Target, a DUF4333 domain-containing protein from Actinomycetes (possibly a single domain of it): MATFALSSCGDSTPTVKQADVEKEVSAQLEKQVGQAPDDISCPGDLKGEVGTKMRCTLTAGEDELGVSVNVTSVDGDNVKFDIQVDQEPS

Starting design, an 89-residue minibinder: SPEGLNGYVLRLMRYLERAMVKMDRYLREGGGSREEKERILATIERLARELTEWFAENPDMARKHRETIERLRRMYEVVAKAAREALGV

Computed backbone of the complex, before any changes:
């Protein structure tokens, strides 16, 4: 489960910056499996609302895989999300 | 959950296999610089170690992929030994 420090833009909805999403996805994969992917590329900032979904791409060797990021909880500035990696290459 | 990471783990196993195939080819045919072979061997060793540890912690996933794991282990025993001998490590 991933938790971030947030950028606040003056409204009540927290946002996780693109670079922070990418960093945390990579860090969580490394923590859980022991090996960071060669690259994680996400399309933009992640809105901090439960149920927000984002599709990122990981690179491992010659393969690229889709990665689903799904926001599971928001508690003040703390946004948690789950990561699922596609079974088949994209 | 381990099921959510299955796709990533499968691709790391494929990455390990490709690295070993490339190393085996270099050792048989004489290609690749010493530095490149050292990097490939380091990749092989790291991936083999980390995948072994992950499957030890996730026995249901290890059973699901038993055939692939056994094939890669046998390949690793041959290729890593040959690479270490060739590189003097």
């Amino acid at each position: 489960m991933a938790t971030f420090a947030l950028s606040s833009c003056g409204d009540s909805t927290p946002t996780v910056k693109q670079a922070d999403v990418e960093k945390e996805v990579s860090a969580q994969l490394e923590k859980q499996v022991g090996q960071a992917p060669d690259d994680i590329s996400c399309p933009g900032d992640l809105k901090g609302e439960v149920g927000t979904k984002m599709r990122c791409t990981l690179t491992a060797g010659e393969d690229e895989l889709g990665v689903s990021v799904n926001v599971t909880s928001v508690d003040g500035d703390n946004v948690k999300f789950d990561i699922q990696v596609d079974q088949e290459p994209s | 959950s381990p099921e959510g990471l299955n796709g990533y783990v499968l691709r790391l196993m494929r990455y390990l296999e490709r690295a070993m195939v490339k190393m085996d080819r270099y050792l048989r045919e004489g290609g690749g610089s010493r530095e490149e072979k050292e990097r490939i061997l380091a990749t092989i060793e790291r991936l083999a170690r980390e995948l072994t540890e992950w499957f030890a912690e996730n026995p249901d996933m290890a059973r699901k992929h038993r055939e692939t794991i056994e094939r890669l282990r046998r390949m690793y025993e041959v290729v890593a030994k040959a690479a270490r001998e060739a590189l003097g490590v």

The site on the target included the end of a helix (L29, Q32, V33), the loop that followed it (G34 to P37) and neighbouring strand residues, among them L58, A60, L65 and V85. This largely nonpolar surface was bordered by an acidic turn (G61, E62, D63) and by the target's C-terminal loop (D86, Q87, P89).

The starting binder met the site with two helices. Helix 1, from G4 to R18, ran from the target's V85 and Q32 across to the acidic turn. Helix 2 set R46, L47, E50 and W54 against the target's V33, G34 and Q35. Each step made one mutation in the baseline, the best design up to that point, and was compared with it. All structures and binding effects described here were predicted by computation, and none was measured.

## Step 1: E50D

Shortening the binder's E50 to aspartate gave a design that scored below the baseline. The glutamate, on helix 2, had rested against the target's G34, whereas the variant could not be placed on the target with confidence. Aspartate kept the charge with one methylene fewer, so it probably offered less nonpolar surface to the loop.

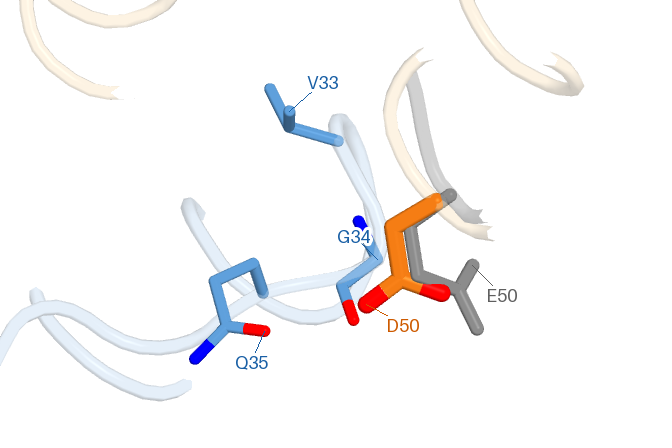
E50D near the target's V33, G34 and Q35, with the old side chain in gray, the new one in orange and target residues in blue. The close-ups each come from a single predicted structure, whose polar contacts are dashed; the text follows the consensus of the predictions, so the two can differ.

## Step 2: E50V

E50V scored far above the baseline and was carried forward. Where glutamate had touched only the target's G34, valine lay against V33, G34 and Q35. The binder's R46 lost its hydrogen bond to the backbone of G34, evidently an affordable cost. A compact, uncharged side chain seemed to suit this stretch of the target, which presented backbone and nonpolar atoms but no positive charge to pair with an acid.

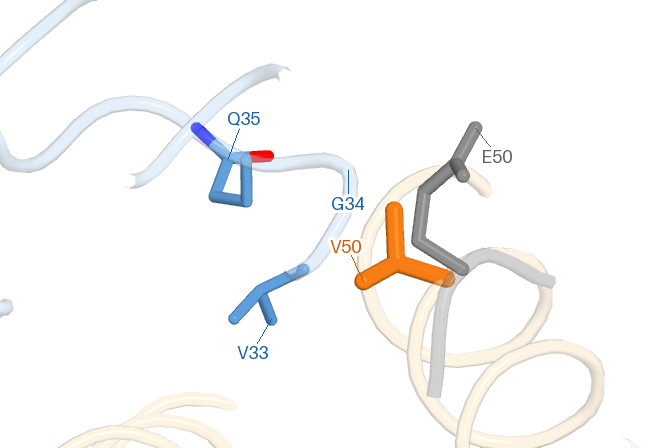
E50V beside the target's V33, G34 and Q35.

## Step 3: L12H

With L12H, on helix 1, the design scored below the baseline, and leucine stayed. Both side chains leaned on the target's Q35, but the surrounding contacts shifted. The binder's Y8 gained packing with Q35, its L10 reached Q87, and its R11 formed a hydrogen bond to the backbone of A60. Meanwhile R11 left the target's P89, and the binder's Y15 left A60 and G61. The polar ring may have altered how the helix sat, with the new contacts failing to make up for the old.

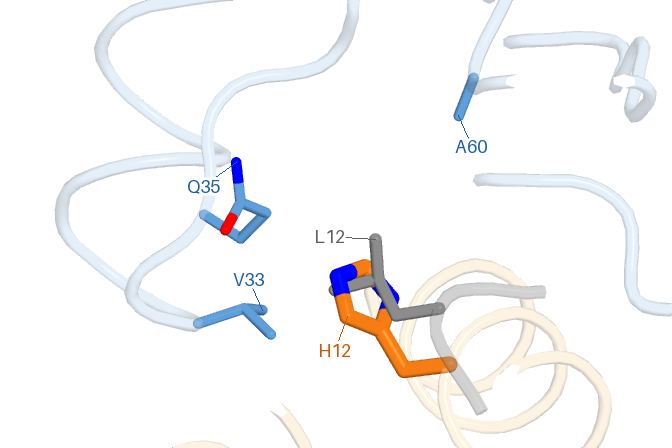
L12H with the target's V33, Q35 and A60.

## Step 4: Y8R

Y8R scored far below the baseline. The binder's Y8 had reached from helix 1 into a pocket lined by the target's L29, V33, P37, L58 and V85, while hydrogen bonding to the backbone of Q35 and A36. With arginine, no reliable binding arrangement emerged. A flexible, charged side chain was probably a poor substitute for a flat ring in such hydrophobic surroundings.

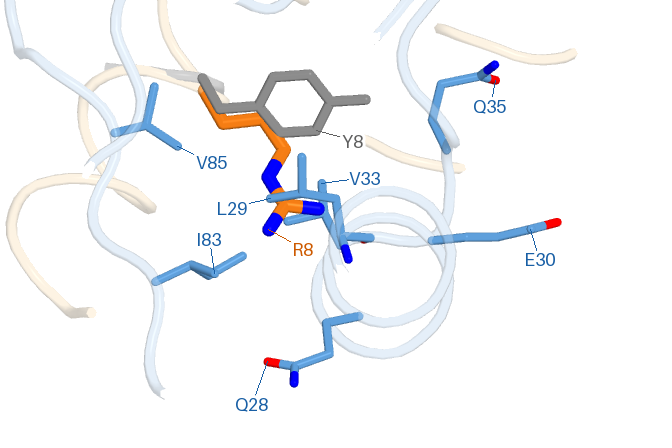
Y8R laid onto the earlier design's pose, among target residues including L29, V33, Q35 and V85.

## Step 5: R11H

The helix 1 mutation R11H scored about level with the baseline and was not kept. Arginine had formed a salt bridge with the target's D63 and lain along D63, L65 and P89. Histidine contacted A60, D63 and L65, with hydrogen bonds to D63 and the backbone of A60. Elsewhere, the binder's L10 and R14 picked up the target's Q87 and P89 respectively, and its Y15 lost touch with A60. The even result suggested that this salt bridge was replaceable.

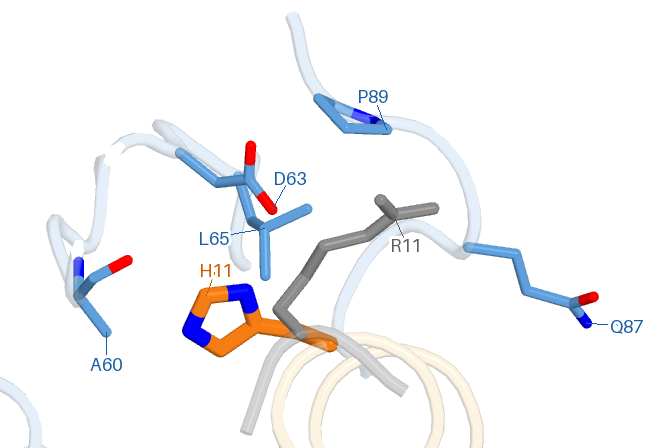
R11H with the target's A60, D63, L65, Q87 and P89.

## Step 6: Y8V

Y8V left the design scoring far below the baseline. Tyrosine's contacts in the target's pocket gave way to a complex too uncertain to interpret. Valine was hydrophobic, but probably too short to span the space between the target's L29, P37 and L58, and it had no hydroxyl to offer the loop backbone. Nonpolar character alone appeared insufficient here.

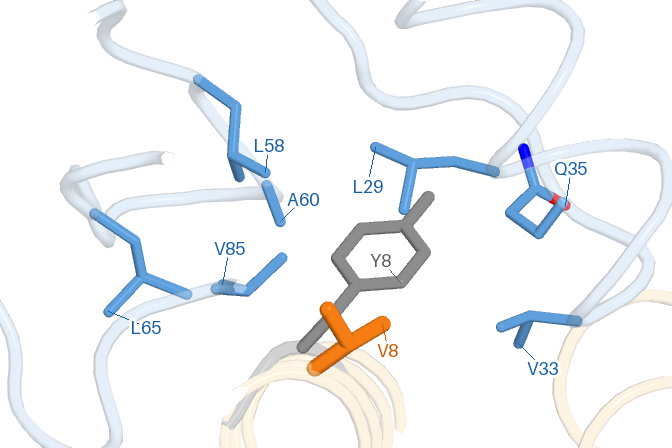
Y8V superimposed on the earlier design's pose, with target residues including L29, V33, L58 and V85.

## Step 7: R46E

Reversing a charge on helix 2 with R46E produced a variant that scored far below the baseline. Arginine had made a hydrogen bond to the target's Q35, while glutamate only grazed G34 and Q35. The shorter side chain probably could not reproduce that bond. Its negative charge may also have been unwelcome near the target's E30, which had paired with R46 in the starting design.

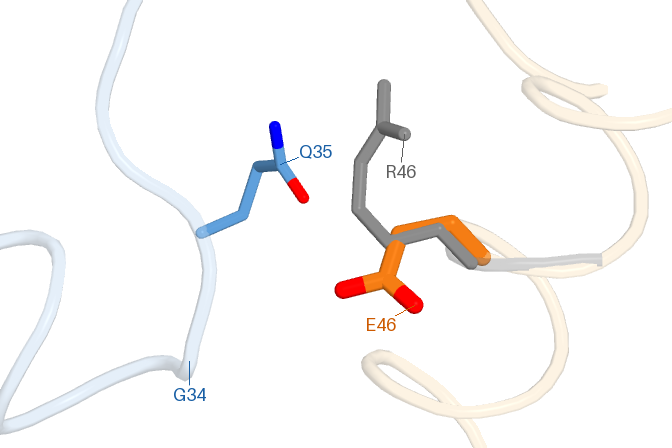
R46E next to the target's G34 and Q35.

## Step 8: L5V

L5V, near the beginning of helix 1, scored far above the baseline and joined E50V in the design. Leucine had contacted the target's Q32 and V33. Valine kept both and added L29, one of the residues lining the pocket around the binder's Y8. Since the smaller residue touched more of the target, its shape probably let the two helices nest more closely.

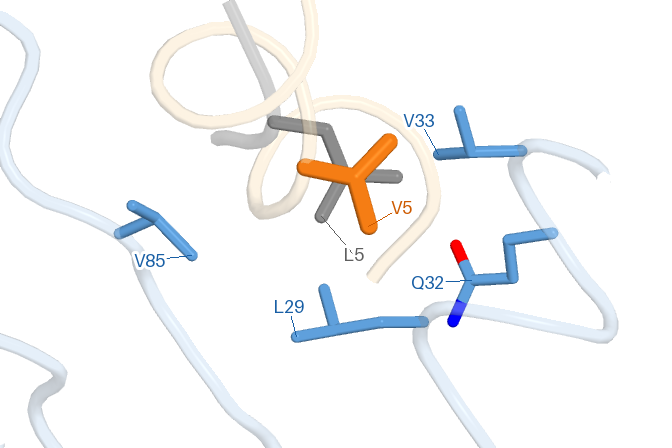
L5V against the target's L29, Q32, V33 and V85.

## Step 9: V50L

The V50L variant scored far below the baseline, so valine remained. Leucine touched the same target residues, V33, G34 and Q35, but the binder's L47, one helical turn away, lost its contact with Q35. The extra bulk may have propped helix 2 away from the loop. Together with the two acidic residues tried here, this suggested that position 50 needed to be both small and nonpolar.

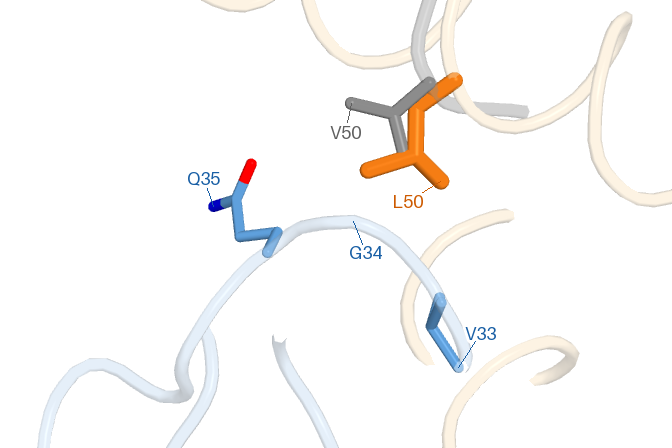
V50L alongside the target's V33, G34 and Q35.

## Step 10: Y15H

Y15H scored below the baseline and was set aside. The tyrosine, on helix 1, had covered the target's A60 and G61, whereas histidine made no consistent contact. At the other end of the helix, the binder's N6 gained a hydrogen bond to the target's Q87, and its V5 lost contact with Q32. In this background, the smaller and more polar ring seemed less able to settle on the shallow surface.

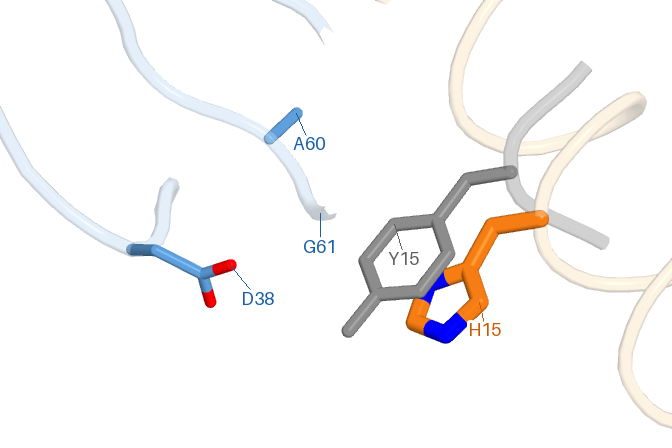
Y15H near the target's D38, A60 and G61.

## Step 11: Y8K

With Y8K, the design scored far below the baseline. The prediction gave no trustworthy placement of the binder once tyrosine's packing and backbone hydrogen bonds were removed. Lysine had length and an aliphatic stem, but entering the target's pocket would presumably have meant burying its charge. Like arginine and valine, it also lacked the broad aromatic face that had filled the space.

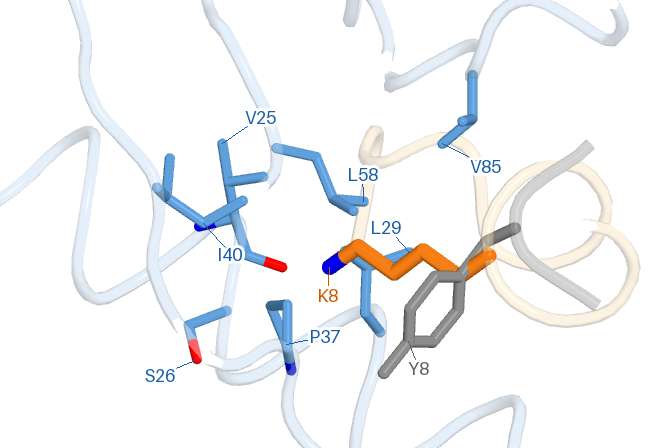
Y8K laid onto the earlier design's pose, with target residues including L29, P37, L58 and V85.

## Step 12: W54L

W54L, on helix 2, scored far below the baseline. Tryptophan had rested on the target's V33, and the leucine variant had no dependable docked position. That modest contact did not fully explain so large a drop. The broad indole may have helped enclose V33 or supported the binder's own helices in a way that leucine could not.

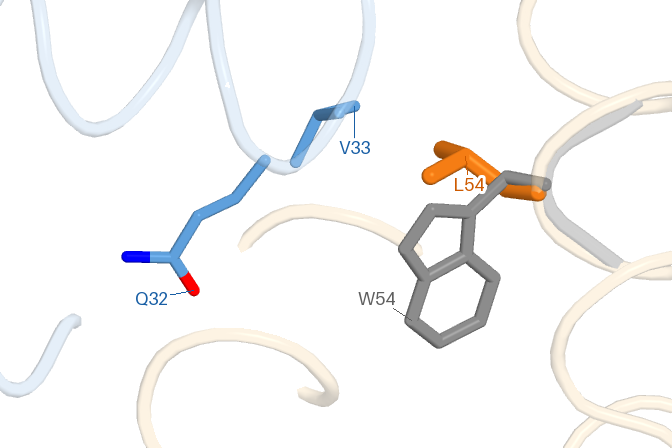
W54L overlaid on the earlier design's pose, beside the target's Q32 and V33.

## Step 13: Y15F

Removing a hydroxyl with Y15F left the design scoring about the same as the baseline, and tyrosine was retained. Phenylalanine lay on the target's A60 and G61 just as tyrosine had. The ring therefore appeared to supply this contact, with little help from the hydroxyl.

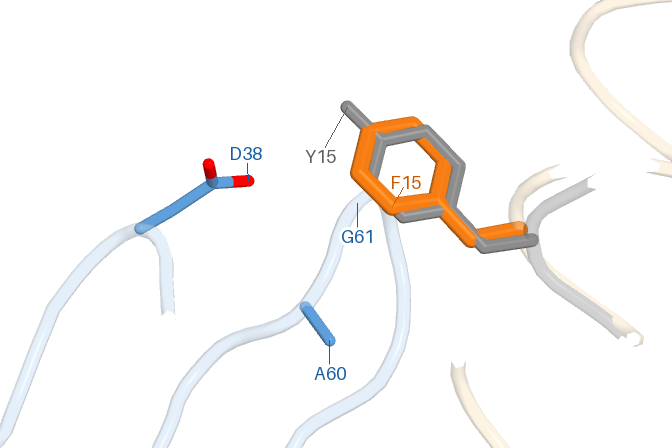
Y15F with the target's D38, A60 and G61.

## Step 14: R46V

R46V scored far below the baseline. Valine's side chain could not replace arginine's hydrogen bond to the target's Q35, and the variant's position on the target was uncertain. Because a neutral residue had now fared poorly as well as an acidic one, charge repulsion alone could not account for both. Arginine's reach, hydrogen bond donors or positive charge were the likelier common loss.

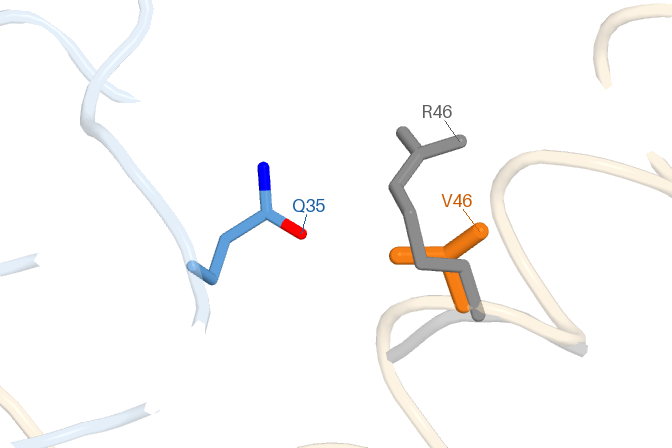
R46V laid onto the earlier design's pose, next to the target's Q35.

## Step 15: R11A

R11A scored above the baseline and was carried forward with L5V and E50V. Alanine gave up arginine's salt bridge with the target's D63 and its packing against D63 and P89, keeping only L65. Two hydrogen bonds appeared elsewhere, a backbone-mediated one between the binder's S1 and the target's Q32, and another between the binder's N6 and the target's Q87. A small side chain may have let helix 1 seat better than either arginine or histidine had, while the binder's R14 and R18 still paired with D63.

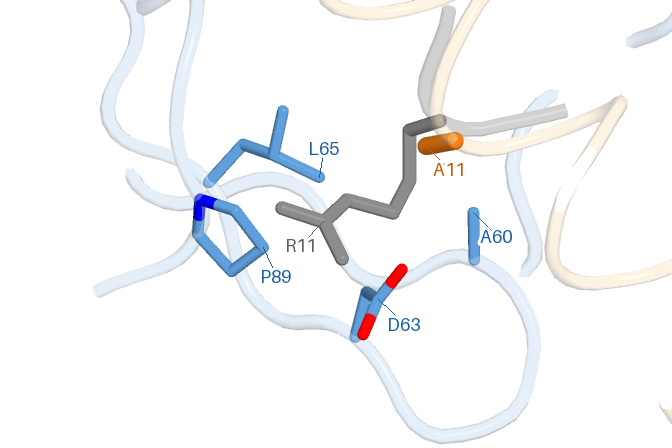
R11A with the target's A60, D63, L65 and P89.

## Step 16: Y15H

Y15H, now made in the design carrying A11, scored on a par with the baseline and was not adopted. Tyrosine had contacted the target's A60 and G61, and this time histidine held on to G61. In step 10 the same mutation had lost both contacts and scored lower. Binder positions 11 and 15 lay one turn apart, so the smaller neighbour may have allowed histidine to approach the target.

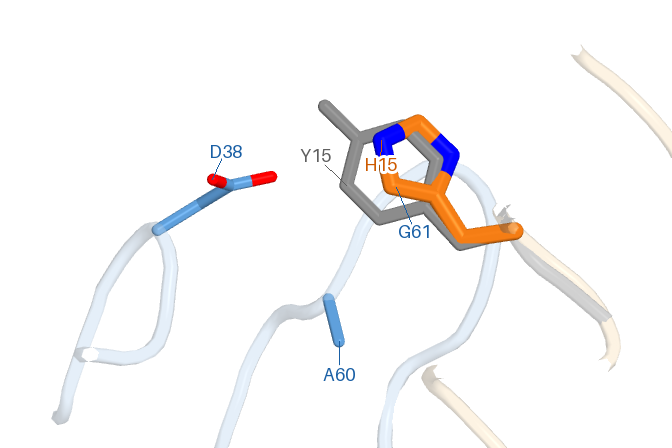
Y15H beside the target's D38, A60 and G61.

## The best design and what the target favored

The best design came from step 15, combined L5V, R11A and E50V, and had this sequence: SPEGVNGYVLALMRYLERAMVKMDRYLREGGGSREEKERILATIERLARVLTEWFAENPDMARKHRETIERLRRMYEVVAKAAREALGV

It scored far above the starting design, and its interface was predicted with confidence.

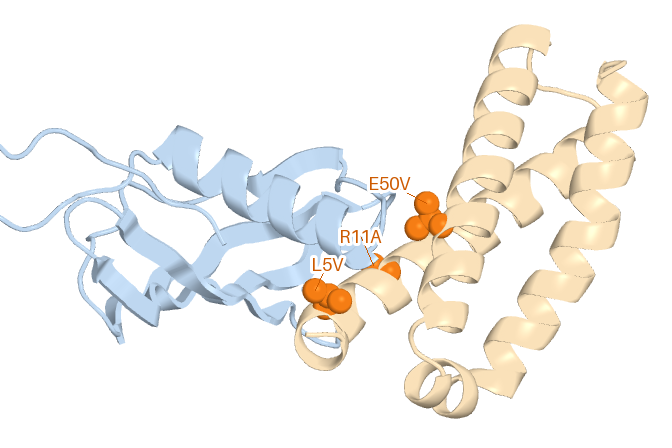
The whole final complex, with the target in pale blue, the binder in pale orange and the side chains changed by L5V, R11A and E50V as orange spheres.

The predictions favored a binder anchored by Y8, with its ring among the target's L29, V33, P37, L58 and V85 and hydrogen bonds to the backbone of Q35 and A36. Around the target's V33 they favored compact valines at binder positions 5 and 50, together with the large ring of W54. At binder position 46 they preferred arginine, long enough to hydrogen bond to the target's Q35.

Toward the acidic turn, the modelled preferences were milder. Alanine did best at binder position 11, leaving R14 and R18, which were never varied, to supply the salt bridges to that turn. At position 15, tyrosine and phenylalanine served about equally well over the target's A60 and G61, while histidine was tolerated only alongside A11.

For predicted affinity, the substitutions to avoid in the binder were a charged or small residue at 8, glutamate or valine at 46, an acid at 50, histidine at 12, and leucine at 5, 50 or 54. At those last three positions, the predictions favored a hydrophobic side chain sized to the space: smaller than leucine at 5 and 50, and larger at 54.